# Mutating a minibinder against a Nocardia recombinase domain

The target is a resolvase/invertase-type recombinase catalytic domain-containing protein from Nocardia.

Target sequence: MGSEPTALGYLRRDVSGAQRAWDTTQIRNLAKRLGYHLLTTVEYDAATEDPVGQLISMVQAHGLEALITPTLDHLEGNAEPLVNSCDIITARPEHTYARWAIPQYDTGA

Starting binder sequence: SVLAEANRIIETAVGLSEEQKEEAKRDIKEFMRKHPGLSSANYYRAARLIVRAIQRGEDWEEYIQREFFN

Folding the sequences together gives this model.
């Protein structure tokens, strides 16, 4: 049978602000409810260089199936840069942006 | 319940029409009937794979056989 999928939690401390502990708890609880093994929760801040590139590298290095974040604001409102690499799951509102949800060109390949 | 949570996963998927969500809900129910005794996590993974198969226009049983049982 298939193994339990692995996810990465992600937040920006500057976006979470006073809700950081709650956001961390919400990520952990959502991962558990959805049946993911949560590898860790990565916390970046406004000074972090190229956060999307770093997240893509972690997804590829660990074969992660999903990235879980409190709101899309932690990704500057845009799931598209990451959704080609893994599912993106937000908690507020609860949404799943499925990997390949925005199809690439349909060439028949 | 496990089915209720699988249905929620389908309902929260971005990019599915309401008809496609209803299709996915029928498909996960059929998967659970055909494959009793799996963990809840495996049923949730199957629901996500069914969503992906529908978005790709692939037959969900072939897709799951390839991606889940390979």
């Amino acid at each position: 049978m298939g193994s339990e999928p692995t996810a990465l939690g992600y937040l920006r401390r500057d976006v979470s602000g006073a809700q950081r502990a709650w956001d961390t708890t919400q990520i952990r609880n959502l991962a558990k409810r959805l049946g993911y093994h949560l590898l860790t929760t990565v916390e970046y801040d406004a000074a972090t260089e190229d956060p999307v590139g770093q997240l893509i590298s972690m997804v590829q290095a660990h074969g992660l199936e999903a990235l879980i974040t409190p709101t899309l604001d932690h990704l500057e409102g845009n799931a598209e840069p990451l959704v080609n690499s893994c599912d993106i799951i937000t908690a507020r509102p609860e949404h799943t942006y499925a990997r390949w949800a925005i199809p690439q060109y349909d060439t028949g390949a | 319940s496990v089915l209720a949570e699988a249905n929620r996963i389908i309902e929260t998927a971005v990019g599915l029409s309401e008809e496609q969500k209803e299709e996915a809900k029928r498909d996960i129910k059929e998967f659970m009937r055909k494959h009793p005794g799996l963990s809840s996590a495996n049923y949730y993974r199957a629901a996500r794979l069914i969503v992906r198969a529908i978005q790709r226009g692939e037959d969900w049983e072939e897709y799951i056989q390839r991606e889940f049982f390979n």

None of these binders has been made or tested; all structures and binding effects are predictions.

## Mutant 1

Is the target predicted to be bound less tightly after Phe69→Ile in the binder?

Result: No, about equally tightly. Phe69, in helix 4, rests against target Met1, while isoleucine finds no lasting partner. Binder Arg45 also loses its packing on target Pro5. Neither contact seems essential, and the starting binder remains the template, the best design so far.

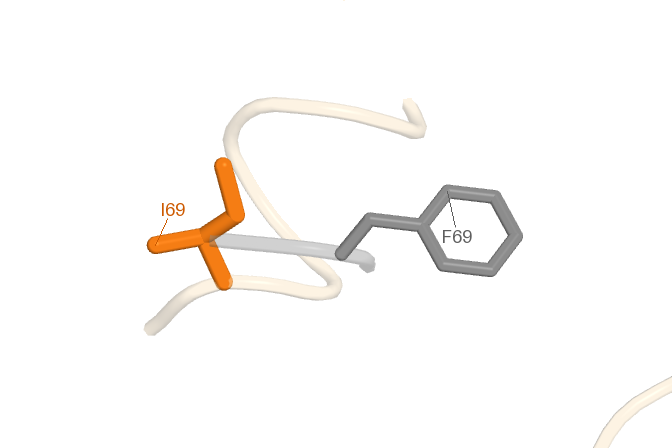
Phe69→Ile, with the old binder overlaid on the new pose and no target residue near enough to draw; close-ups show old side chains gray, new ones orange and target residues blue. These views use one predicted model apiece and draw its polar contacts as dashes; the discussion ignores those that don't recur across predictions.

## Mutant 2

Is Arg45→Trp/Arg52→Trp predicted to enhance affinity, reduce it or leave it unchanged?

Result: Affinity-reducing in the prediction, with no reliable bound structure. These helix 3 arginines form salt bridges, Arg45 with target Glu65 and Arg52 with target Asp87. Bulky, uncharged tryptophan can replace neither bridge, a likely cause, although the two mutations cannot be judged separately. The template stays.

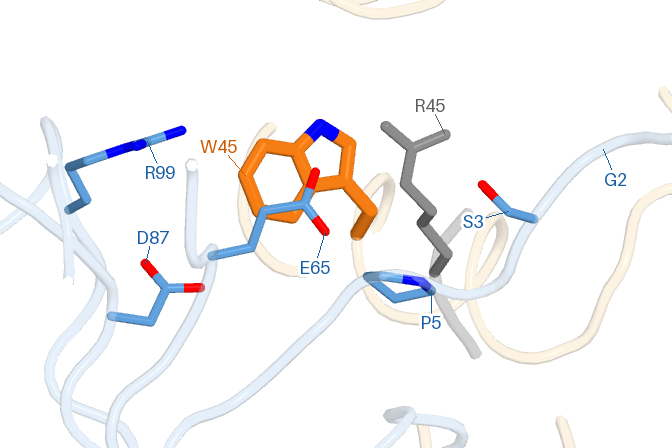
Arg45→Trp, with target residues including Pro5, Glu65 and Asp87.

## Mutant 3

Should I prioritize Leu49→Tyr when choosing binders to make?

Result: Yes; predicted binding rises. Leu49, in helix 3, has no steady partner, whereas tyrosine just reaches target Glu65. Binder Asn42 gains packing on target Met1, and binder Arg45 loses it on target Pro5. A longer, hydroxyl-tipped side chain plausibly suits an acidic neighbor, though so light a contact is only a partial explanation. This mutant becomes the template.

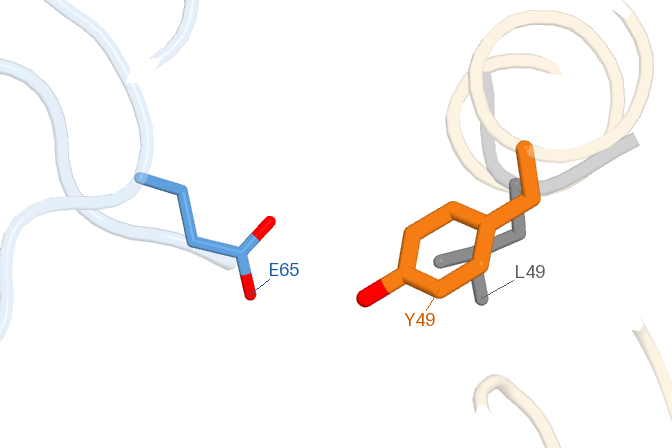
Leu49→Tyr, with target Glu65.

## Mutant 4

Is the target expected to be bound less tightly after Arg8→Glu?

Result: Yes, far less tightly, and the complex cannot be modelled with confidence. Arg8, in helix 1, lies near target Arg33, so reversing its charge might seem to relieve repulsion. However, target Glu94 and binder Glu5 are also nearby, and another acid may concentrate too much negative charge here. The template keeps Arg8.

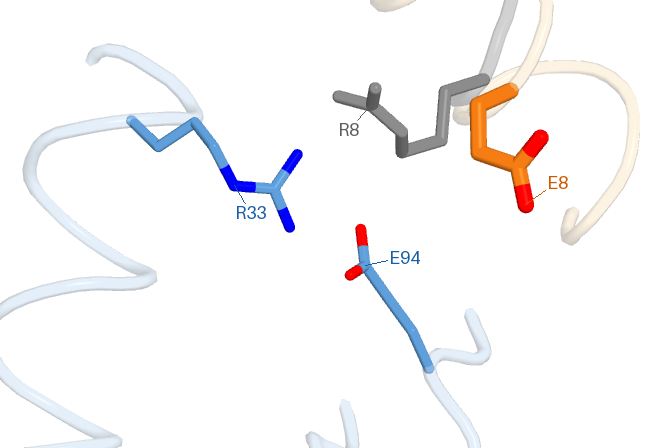
Arg8→Glu, with target Arg33 and Glu94.

## Mutant 5

Would you classify Arg56→Phe as affinity-enhancing, affinity-reducing or neutral?

Result: Strongly affinity-enhancing, as predicted. Arg56, in helix 3, only grazes target Trp100, while phenylalanine packs against both Trp100 and Ala101. This nonpolar patch probably prefers a hydrophobic partner to a charged one.

Elsewhere, binder Thr12 gains packing on target His95 and a hydrogen bond to target Thr96. Binder Arg45 regains target Pro5, while binder Asn42 loses its packing on target Met1. Phe56 joins Tyr49 in the template.

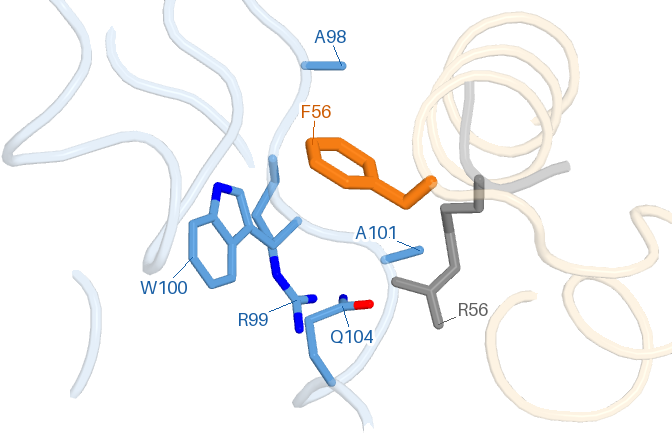
Arg56→Phe, with target residues including Trp100 and Ala101.

## Mutant 6

Does Arg48→Tyr deserve priority for synthesis?

Result: No; predicted binding falls sharply, leaving no dependable pose. From helix 3, Arg48 hydrogen-bonds to the backbone of target Leu34 and to target Tyr36, against which it also packs. A rigid ring with one hydroxyl probably cannot reproduce the reach and multiple hydrogen-bond donors of arginine. The template is unchanged.

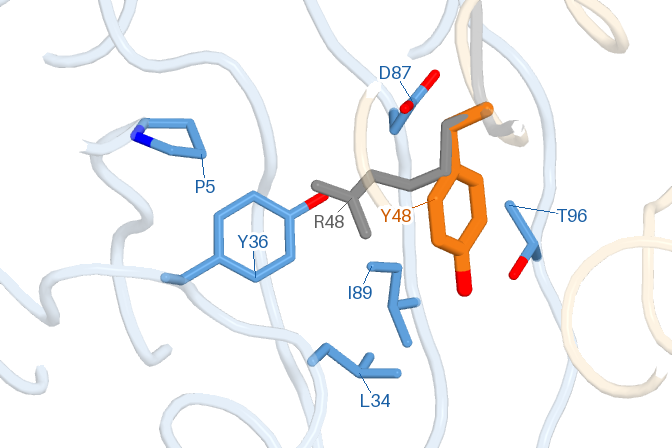
Arg48→Tyr overlaid on the earlier pose, with target residues including Leu34 and Tyr36.

## Mutant 7

Will modelled binding be weaker after Val14→Ser?

Result: Yes, much weaker, and the binder's placement becomes uncertain. Val14, in the loop after helix 1, packs on target His95 and Tyr97 while its backbone hydrogen-bonds to that of target Thr96. Serine has the same backbone groups, so the likelier loss is the branched, nonpolar side chain that seats them against this strand. Val14 stays.

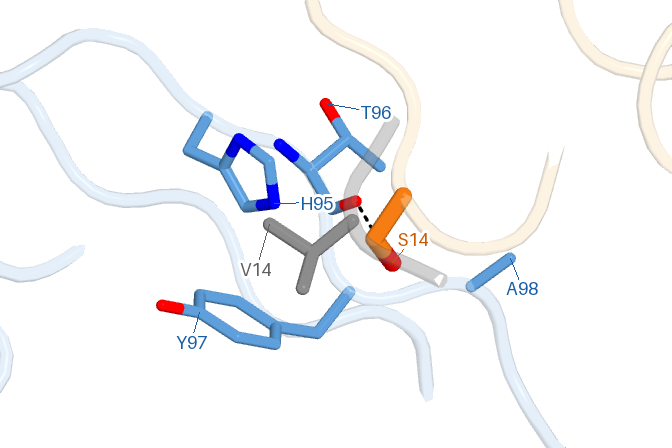
Val14→Ser, with target His95, Thr96, Tyr97 and Ala98.

## Mutant 8

On the template carrying Phe56, is Arg8→Glu enhancing, reducing or neutral for affinity?

Result: Strongly affinity-reducing by prediction, again without a trustworthy pose. In this template, Arg8 forms a salt bridge with target Glu94 while still lying near target Arg33. Glutamate would turn that attraction into repulsion, which suggests that Glu94 is the more important neighbor. The mutation is dropped.

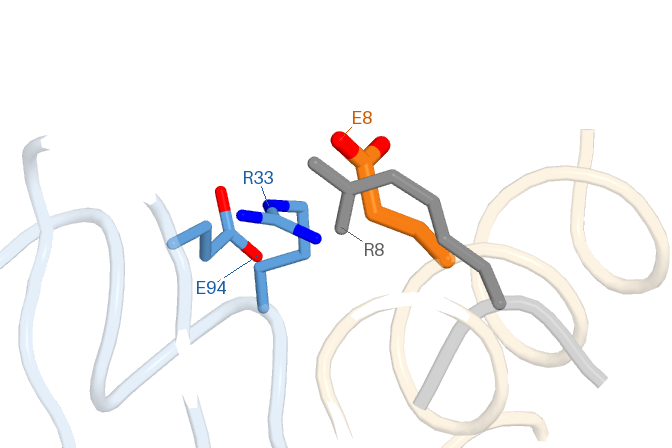
Arg8→Glu in the Phe56 template, with target Arg33 and Glu94.

## Mutant 9

Should I prioritize Thr12→Ser/Arg52→Asp?

Result: No; computed binding drops steeply, and no convincing complex emerges. Thr12, in helix 1, packs on target Glu94 and His95 and hydrogen-bonds to Thr96. Arg52 pairs with target Asp87 and packs on target Arg99 and Ala101. Serine removes a methyl group, while aspartate would bring a negative charge toward Asp87. The charge reversal looks more damaging, but this pair cannot establish that. The template stands.

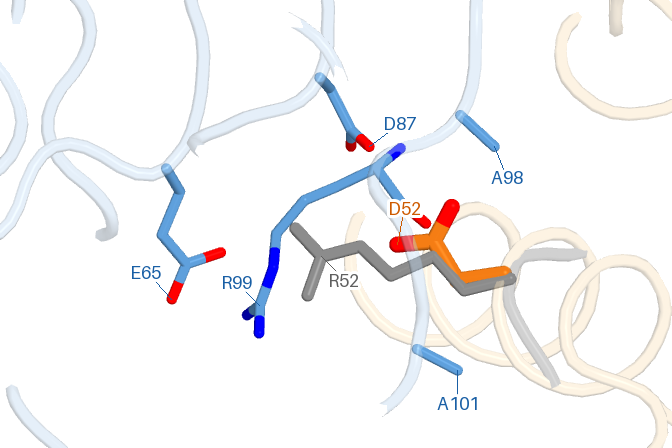
Arg52→Asp overlaid on the earlier pose, with target residues including Asp87, Arg99 and Ala101.

## Mutant 10

Is the target predicted to be held less tightly after Asn42→Gln/Phe56→Val?

Result: No, more tightly. In helix 3, position 42 trades a faint contact with target Met1 for one with target Gly2. Val56 still packs on target Trp100 but no longer on Ala101. Binder Gln55 gains a hydrogen bond to the backbone of target Ala98, while binder Arg52 and Glu58 lose packing on target Ala101 and Ile102, respectively.

A smaller hydrophobic residue may let the helix settle differently against this loop, but neither mutation can be credited alone. Both enter the template.

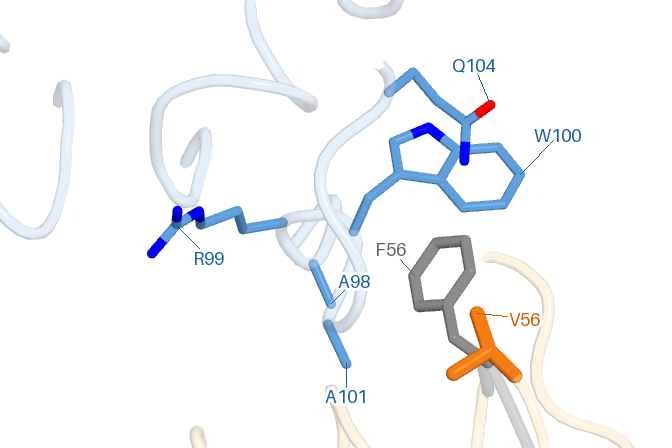
Phe56→Val, with target residues including Ala98, Trp100 and Ala101.

## Mutant 11

How would you classify Glu5→Tyr/Arg48→Thr: enhancing, reducing or neutral?

Result: Predicted to be strongly affinity-reducing, with the binding mode unresolved. Glu5, in helix 1, forms a salt bridge with target Arg33 that tyrosine cannot replace. Threonine is probably too short for the bonds Arg48 makes to target Leu34 and Tyr36. Mutant 6 suggests that losing Arg48 could be enough, so the importance of Glu5 remains open. Neither mutation is kept.

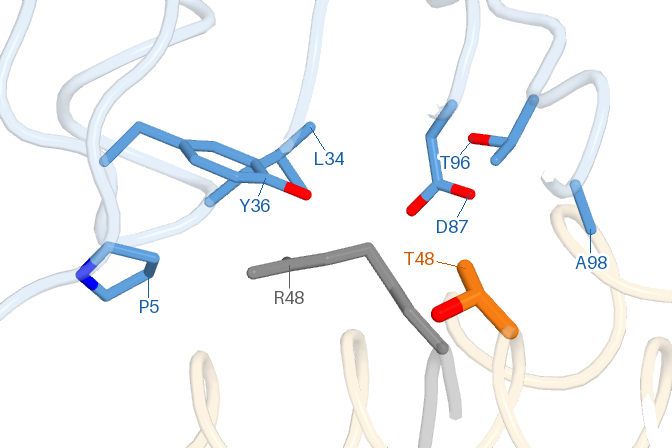
Arg48→Thr, with target residues including Leu34 and Tyr36.

## Mutant 12

Is Arg52→Pro worth prioritizing?

Result: No; expected binding falls a long way, and no firm pose is found. Arg52 supplies the salt bridge to target Asp87 and packs on target Arg99 despite their like charges. Proline lacks both the charge and the reach. It also lacks a backbone NH and may distort helix 3, so the loss could reflect folding as well as contacts. Arg52 is retained.

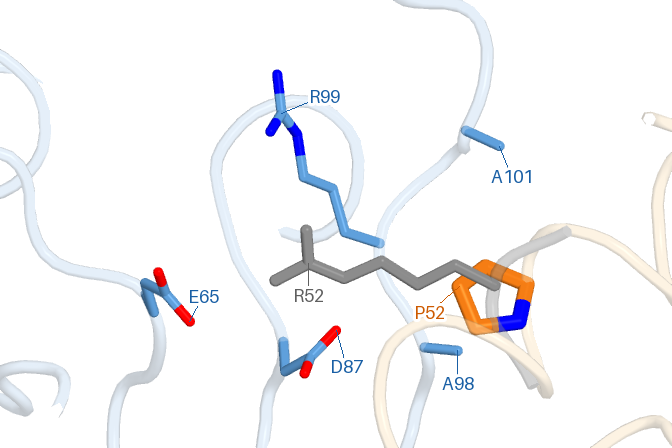
Arg52→Pro overlaid on the earlier pose, with target residues including Asp87 and Arg99.

## Mutant 13

Will predicted binding weaken after Met32→Ile/Ser40→Asp?

Result: Yes, greatly. Neither position 32, in helix 2, nor position 40, in helix 3, touches the target steadily before or after. Yet binder Gln55, Val56 and Tyr63 lose their contacts with target Ala98, Trp100 and Ala101, respectively. Direct contacts do not explain this; a shift in the binder's own helix packing is one possibility. The template is unchanged.

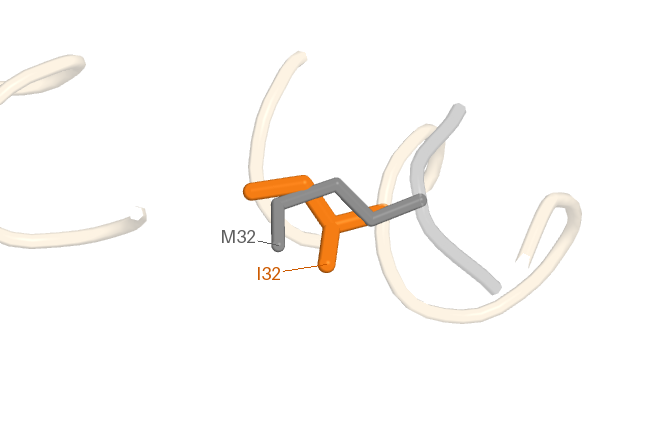
Met32→Ile, with no target residue near enough to draw.

## Mutant 14

Does Gln42→Asn/Tyr49→Leu count as affinity-enhancing, affinity-reducing or neutral?

Result: Strongly affinity-reducing in the model. Position 42 brushes the target's N-terminus either way. Tyr49, however, now packs on and hydrogen-bonds to target Glu65, and leucine does neither. Binder Thr12 and Gln55 each lose a hydrogen bond, to target Thr96 and Ala98, although binder Glu5 gains packing on target Arg33. Losing the tyrosine is the likelier cause, but this pair does not isolate it. Both reversions are discarded.

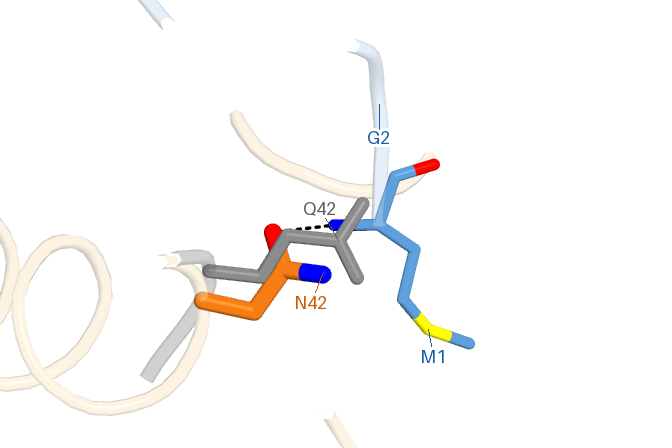
Gln42→Asn, with target Met1 and Gly2.

## Mutant 15

Should Thr12→Asn move up my list of binders to make?

Result: There is no particular reason; predicted binding is about the same. Asparagine keeps the packing on target Glu94 and the backbone-to-backbone hydrogen bond with Thr96. It gives up the packing on target His95 and the additional bond to Thr96, which suggests that these are dispensable. The template keeps Thr12.

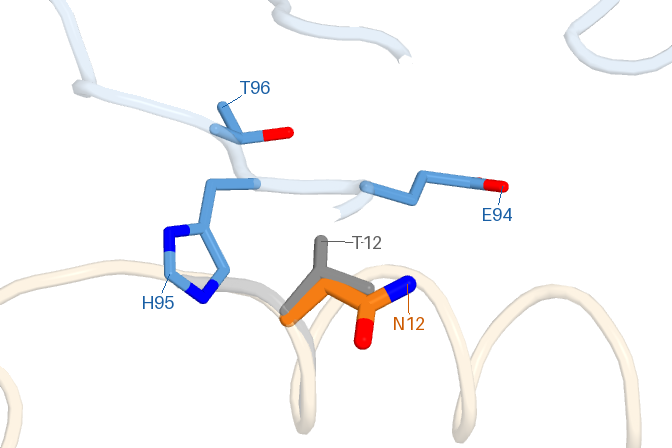
Thr12→Asn, with target Glu94, His95 and Thr96.

## Mutant 16

Is the target expected to be bound less tightly after Tyr44→Ser/Glu58→Gln?

Result: Yes, much less tightly. Tyr44, in helix 3, packs on target Leu34, which serine hardly reaches. Loop residue Glu58 skims target Ala101 and Ile102, and glutamine skims only Ile102. Binder Ala41 and Arg45 lose packing on target Gly35 and Glu65, and binder Thr12 loses a hydrogen bond to target Thr96. Uncovering hydrophobic Leu34 is a plausible cause, though Gln58 may contribute. The template stays.

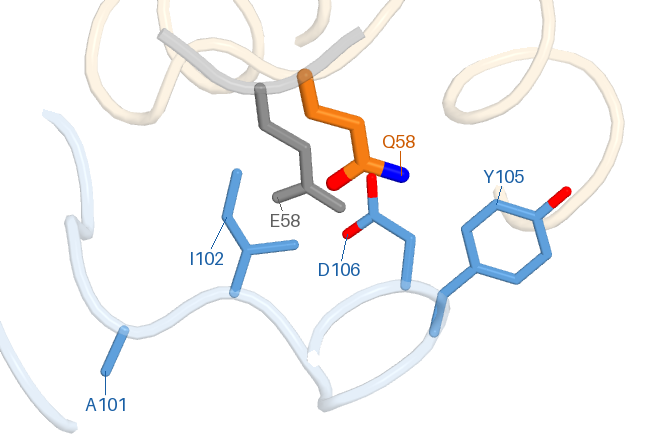
Glu58→Gln, with target residues including Ala101 and Ile102.

## Mutant 17

Is Tyr49→Leu alone predicted to enhance affinity, reduce it or be neutral?

Result: Strongly affinity-reducing in the prediction. The hydrogen bond and packing with target Glu65 disappear. Binder Thr12 and Gln55 again lose their bonds to target Thr96 and Ala98, and Thr12 its packing on target His95. This reversion could therefore account for mutant 14 by itself, and it suggests that Tyr49 steadies the wider interface. Tyr49 stays.

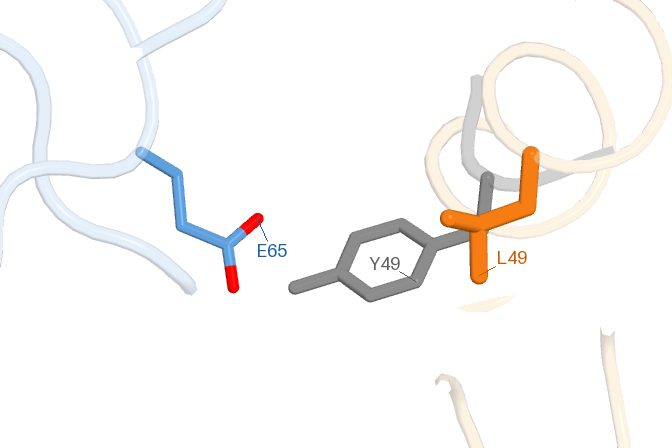
Tyr49→Leu, with target Glu65.

## The best design

The best design is mutant 10, which differs from the start by Asn42→Gln/Leu49→Tyr/Arg56→Val. It is predicted to bind far better than the starting binder, with a confidently modelled interface.

Final binder sequence: SVLAEANRIIETAVGLSEEQKEEAKRDIKEFMRKHPGLSSAQYYRAARYIVRAIQVGEDWEEYIQREFFN

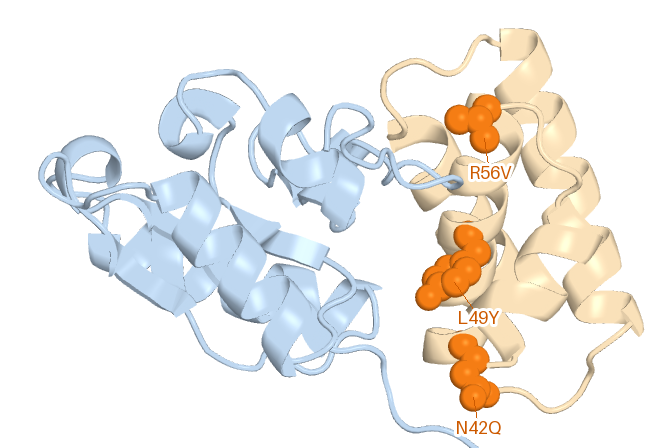
The final complex, with the target pale blue, the binder pale orange and side chains that differ from the start as orange spheres.

## What this target wants

Along binder helix 3, the predictions favor long side chains with hydrogen-bond donors: Arg48 for target Leu34 and Tyr36, Tyr49 for target Glu65, and Arg52 for target Asp87. They also favor a hydrophobic residue at binder position 56, valine or phenylalanine, against target Trp100. At the target's 94–97 segment, they favor a positive binder residue 8 near Glu94 and a nonpolar Val14 against His95 and Tyr97. Binder position 12 accepts threonine or asparagine, both keeping the backbone bond to target Thr96.

Binder Glu5, Tyr44 and Arg45, facing target Arg33, Leu34 and Glu65, look worth keeping, although each was changed only in a pair. Binder Phe69 appears replaceable.

The predictions argue against glutamate at binder position 8, serine at 14, leucine at 49, proline within helix 3, and replacing the arginines at 48 and 52. They also urge caution away from the interface, where one pair of mutations greatly weakens modelled binding without touching the target.